# Side-chain changes in a minibinder for an archaeal JAB domain

The target was a JAB domain-containing protein from Archaea, possibly one domain of a longer chain.

Target sequence: MYIRKEALELILGASREIYPNEFGGMLRGTDDVIEEVLLIPGSIFGDRFASTRFDMVPIDHSIIGSVHSHPSNSFEPSGADLRYFKRLGKIHLIVRKPYGSIVDIAAYDRGGKRISLEPKNR

Starting binder, 88 residues: MIHTLIYKLEAIAPDGSKEWYYVRIEADEERGIARVFELPNAEASSEAEGTLVAEYPIPGGRPPSLRDMFRVLARFLPDYLVKPERLQ

The target's site included a helical face (L10, G13, A14, E17, I18), strand residues M26, R28 and E36 to L39, a helical patch (P41, I44, F45), and the stretch from R53 to I63. All structures and binding outcomes here were computed, not measured. Each variant was made from the running best, initially the starting binder, and changes always refer to binder residues.

## P84N

Binding-wise, the P84N variant was predicted to be impaired. P84, in the binder's fifth strand, had rested against target L10 and L39. The variant could not be placed reliably, perhaps because a polar amide suited those leucines poorly.

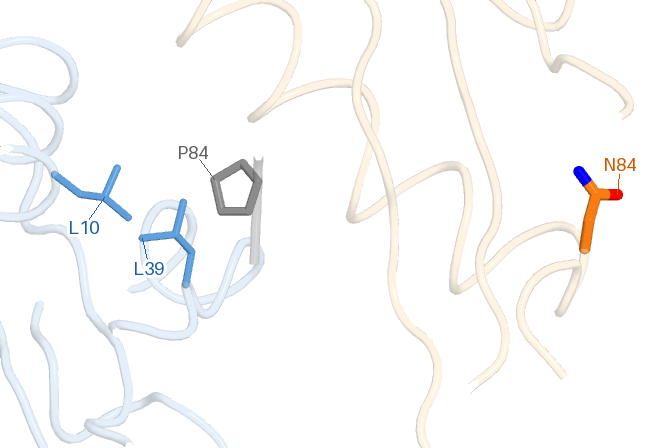
P84N laid onto the earlier pose near target L10 and L39, with the old side chain gray, the new one orange and target residues blue. These views use one predicted model apiece and draw its polar contacts as dashes; the discussion ignores those that don't recur across predictions.

## A74D+P84K

The A74D+P84K variant, set against the running best, was a weaker predicted binder. Helix residue A74 had touched target P41, I44 and F45. Both changes brought charge to nonpolar patches, but no dependable pose emerged and their effects could not be separated.

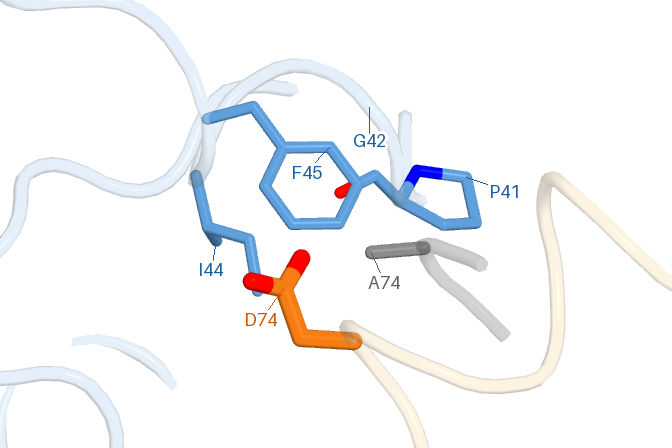
A74D laid onto the earlier pose near target P41, G42, I44 and F45.

## R67I+L73T+L81F

Variant R67I+L73T+L81F gave a predicted affinity loss, with no trustworthy pose. In the helix, R67 had hydrogen-bonded to the backbone of target E17 and I18, and L73 had touched target P41. Strand residue L81 had met target M26, L38 and I40. Lost hydrogen bonds, added polarity or extra bulk could each have contributed.

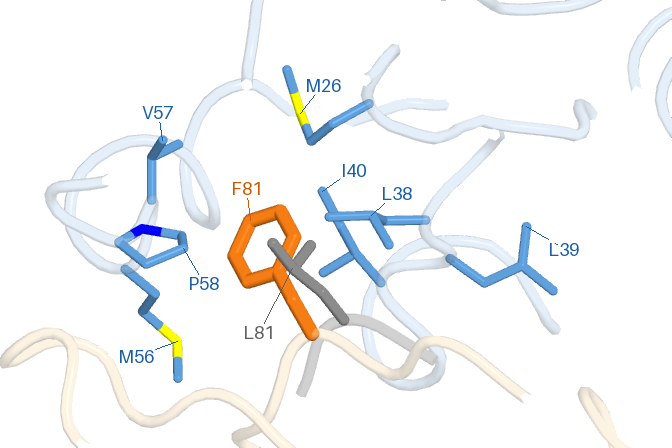
L81F near target M26, L38, L39 and I40.

## P84V

P84V registered as a predicted no-op for affinity. Valine kept the contacts with target L10 and L39, although binder A74 lost target I44. A compact nonpolar side chain apparently sufficed. The change was not kept.

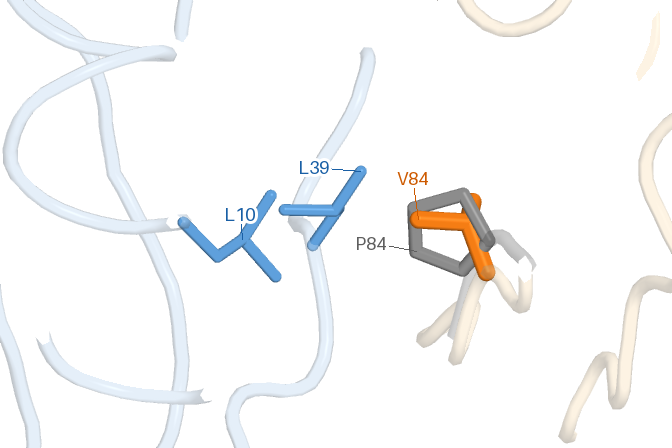
P84V beside target L10 and L39.

## P78D

In binding, the P78D variant was predicted to be impaired, and its placement was uncertain. Loop residue P78 had shared a backbone hydrogen bond with target G42. Aspartate may have loosened the loop or brought unwelcome charge near the nonpolar patch.

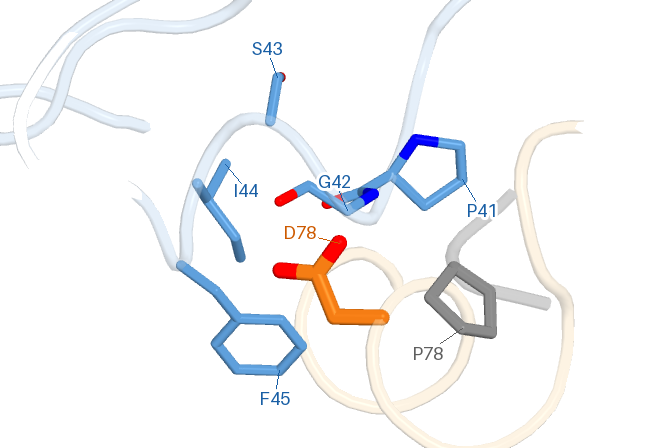
P78D laid onto the earlier pose near target P41 to F45.

## R75P+P78I

Against the running best, R75P+P78I was a weaker predicted binder, without a reliable pose. R75 had made no lasting target contact, but proline there could have disrupted the binder's helix. Removing the loop proline beside target G42 was an equally plausible cause.

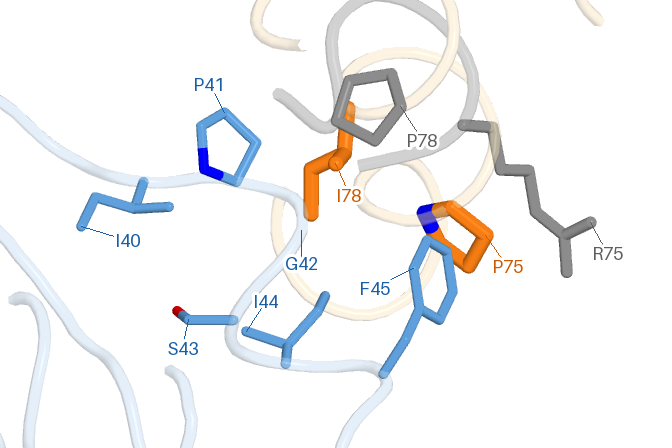
R75P+P78I laid onto the earlier pose near target I40 to F45.

## I12L+A74T

Variant I12L+A74T came out at predicted affinity parity and was not kept. Strand position 12 still only grazed the target around R28 and L38. T74 traded alanine's nonpolar contacts for contact with target G42, including a hydrogen bond to its backbone. Binder P78 lost its own bond to G42, while binder L73 gained target L39, so gains and losses may have cancelled.

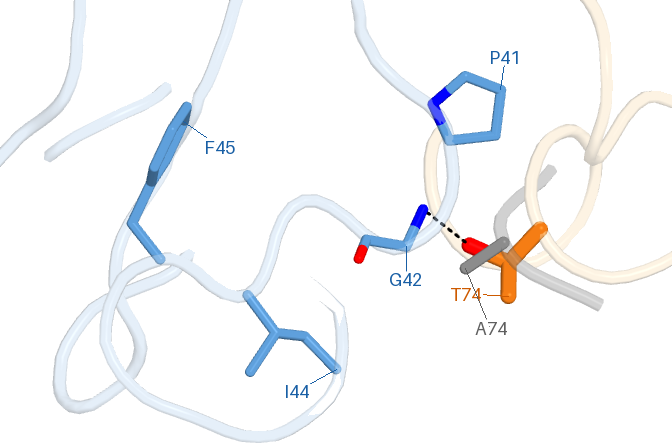
A74T beside target P41, G42, I44 and F45.

## E10S

E10S was a predicted no-op for affinity and was set aside. Serine gave up the salt bridge from the binder's first strand to target R28, suggesting that this pairing contributed little.

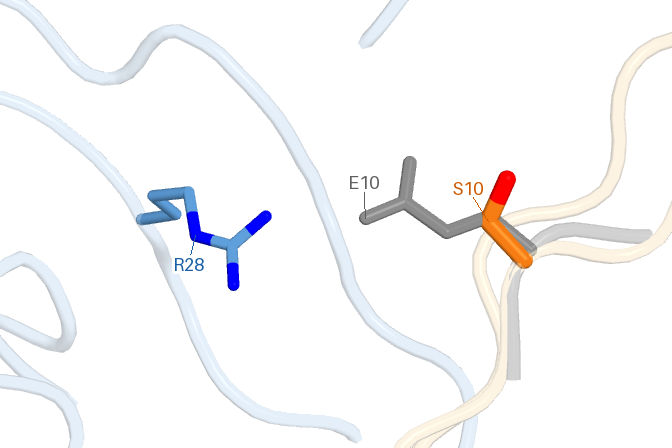
E10S near target R28.

## L81T

Binding-wise, the L81T variant was predicted to be impaired. No dependable pose was found. Shorter and more polar than leucine, threonine probably covered target M26, L38 and I40 less well.

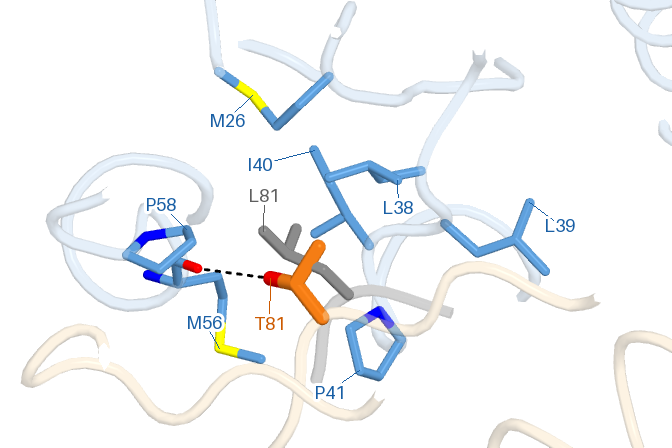
L81T near target M26, L38, I40 and their neighbors.

## A74M

The A74M variant, set against the running best, was an equivalent predicted binder and was not kept. Methionine retained target P41, I44 and F45 and added G42, while binder R67 eased away from target E17. There seemed to be room for bulk, but no reward.

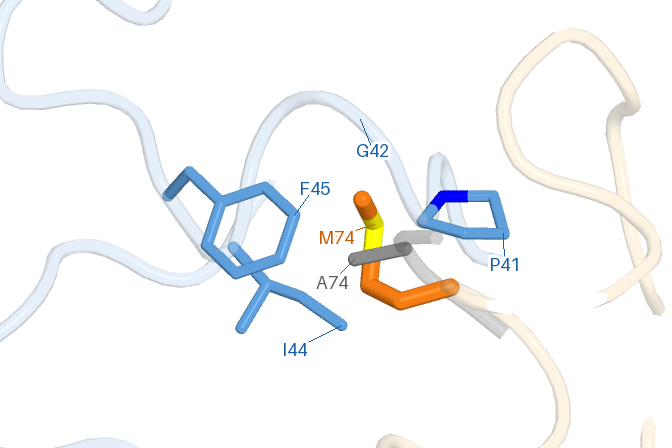
A74M beside target P41, G42, I44 and F45.

## P84K

Variant P84K gave a predicted affinity loss and could not be placed reliably. With asparagine also unfavorable and valine tolerated, target L10 and L39 appeared to need a nonpolar partner. This change alone could have explained the A74D+P84K result.

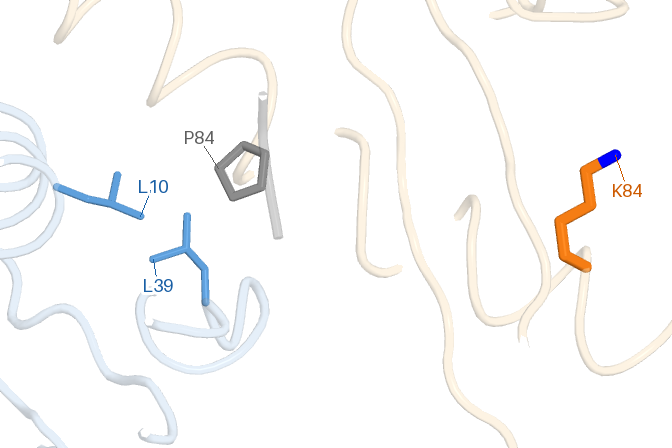
P84K laid onto the earlier pose near target L10 and L39.

## R67H+K83W

R67H+K83W registered as a predicted affinity loss, with an uncertain pose. Strand residue K83 had formed a salt bridge with target E36, which tryptophan could not make. Histidine may also have been too short for arginine's backbone hydrogen bonds. Neither effect was isolated.

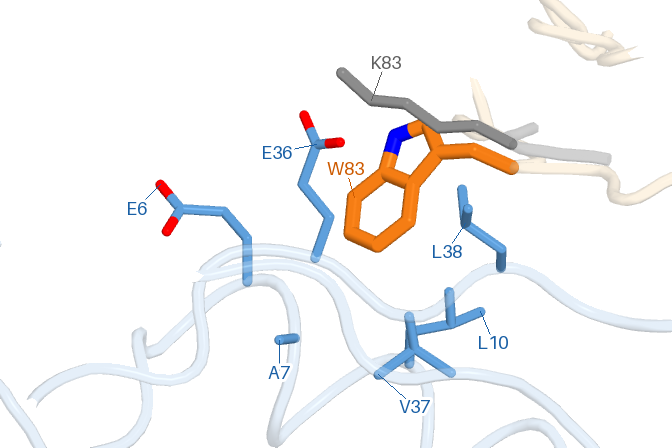
K83W near target L10, E36, V37 and L38.

## L81I

In binding, the L81I variant was predicted to be impaired, with no trustworthy pose. Isoleucine matched leucine's size and nonpolar character but, like threonine, branched next to the backbone. Shape therefore seemed to matter against target M26, L38 and I40.

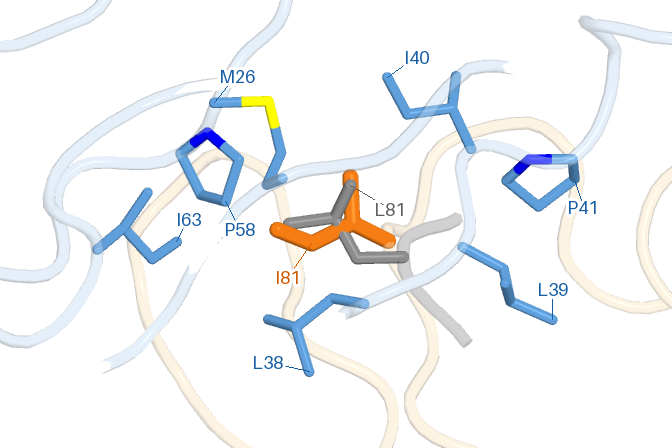
L81I near target M26, L38, I40 and their neighbors.

## P14A+G16N

Against the running best, P14A+G16N was a stronger predicted binder, and it took over that role. Loop residue A14 kept proline's contact with target M56. In the second strand, N16 settled against target P58, which glycine had only brushed. Binder I12 gained target L38, while the E10 salt bridge to target R28 disappeared. Fuller coverage of P58 plausibly helped, though the changes came together.

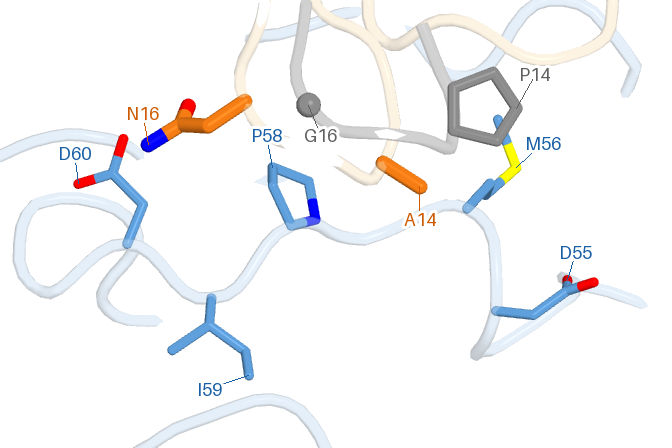
P14A+G16N near target D55, M56, P58, I59 and D60.

## F70L

Variant F70L gave a predicted affinity gain and was carried forward. In the helix, phenylalanine had touched target I18, F23, L39, P41 and I44, whereas leucine kept only I18, L39 and I44. However, binder R71 gained target F45, and binder A74 and V82 gained target P41, while L66 and R67 loosened from the target's helical face. The smaller side chain may have let the helix seat better.

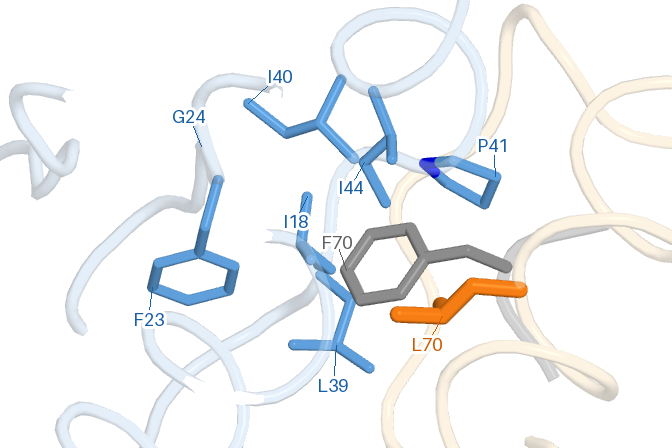
F70L among target I18, F23, L39, P41 and I44.

## L73I

L73I registered as a predicted affinity gain and became the running best. Isoleucine touched target P41, as leucine had. Elsewhere, binder L66 gained target G13 and E17, L70 traded target L39 for A14, and R67 lost its bond to the backbone of target I18. A small shift of the binder's helix may have been responsible, as the local contact explained little.

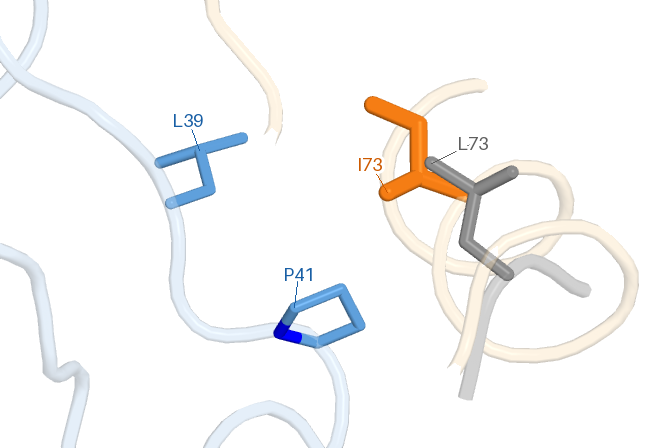
L73I beside target L39 and P41.

## N41D

Binding-wise, the N41D variant was predicted to be unchanged. Neither side chain at this binder loop position made lasting target contact, so the new charge apparently had no partner. It was not kept.

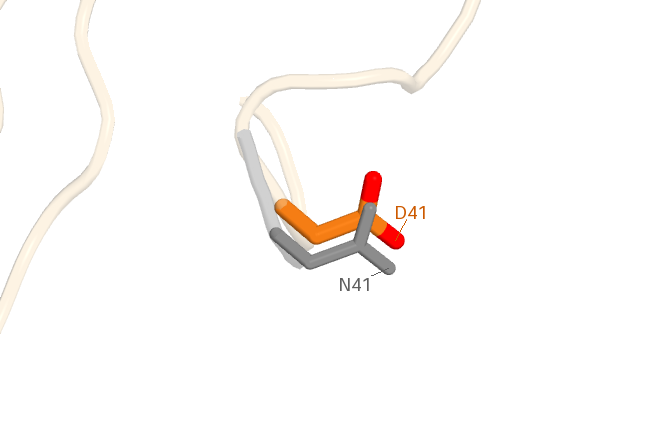
N41D, with no target residue close enough to draw.

## N16G

The N16G variant, set against the running best, was a weaker predicted binder, so N16 stayed. Asparagine had lain against target P58 and D60. Glycine only skimmed P58, and binder A14 lost target M56. This reversal supported a contribution from N16 itself, perhaps by steadying the adjacent loop.

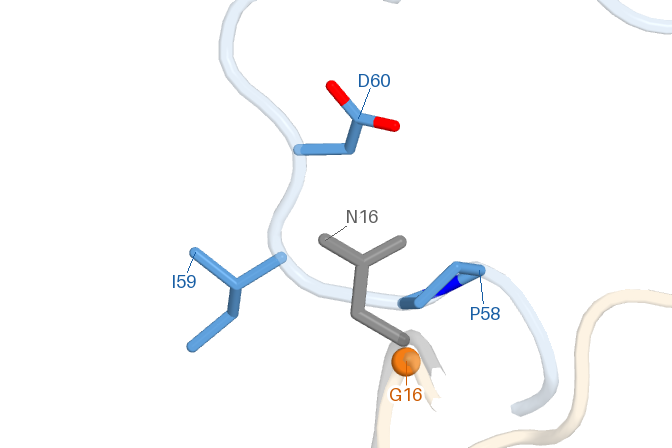
N16G near target P58, I59 and D60.

## K18R+I25L+R71E

Variant K18R+I25L+R71E gave a predicted affinity gain and was kept. In the second strand, R18 remained near the like-charged target R28 but added a salt bridge to target D60. Position 25 still made no lasting target contact, and helix residue E71 touched target F45 as arginine had. The new bridge was a plausible cause, but no variant isolated it.

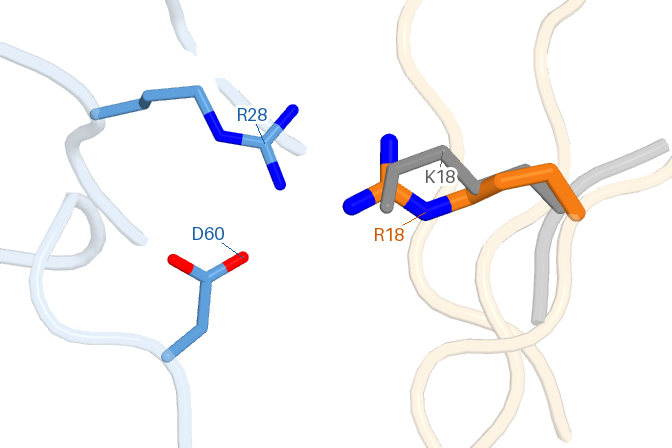
K18R near target R28 and D60.

## The overall best design

The best design carried P14A+G16N+K18R+I25L+F70L+R71E+L73I. It was predicted to bind far better than the start, with a confidently modelled interface.

Final binder: MIHTLIYKLEAIAADNSREWYYVRLEADEERGIARVFELPNAEASSEAEGTLVAEYPIPGGRPPSLRDMLEVIARFLPDYLVKPERLQ

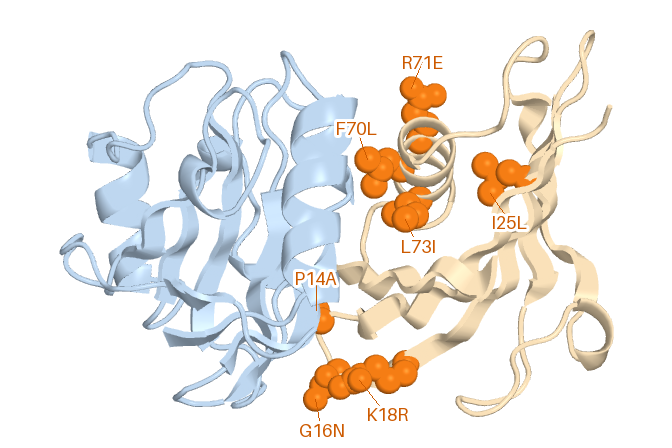
The final complex, with the target pale blue, the binder pale orange and side chains that differ from the start as orange spheres.

## What this target wants from a binder

The predictions favored a nonpolar strand along target L38 and L39, with binder V82 hydrogen-bonded backbone to backbone with L39. They favored leucine at binder position 81, against target M26 and L38, and proline or valine at 84, against target L10 and L39. In the binder's helix, they preferred leucine to phenylalanine at 70 and isoleucine to leucine at 73, with L66 covering the target's helical face. Position 74 tolerated alanine, methionine or, alongside I12L, threonine.

Around that core, the predictions favored N16 against target P58. The best model also paired binder R18 with target D60, D79 with target R53, K83 with target E36, and R67 with the backbone of target E17, although none of these was tested alone.

The predictions argued against polar or charged residues at binder position 84, threonine or isoleucine at 81, aspartate in place of P78, and glycine at 16.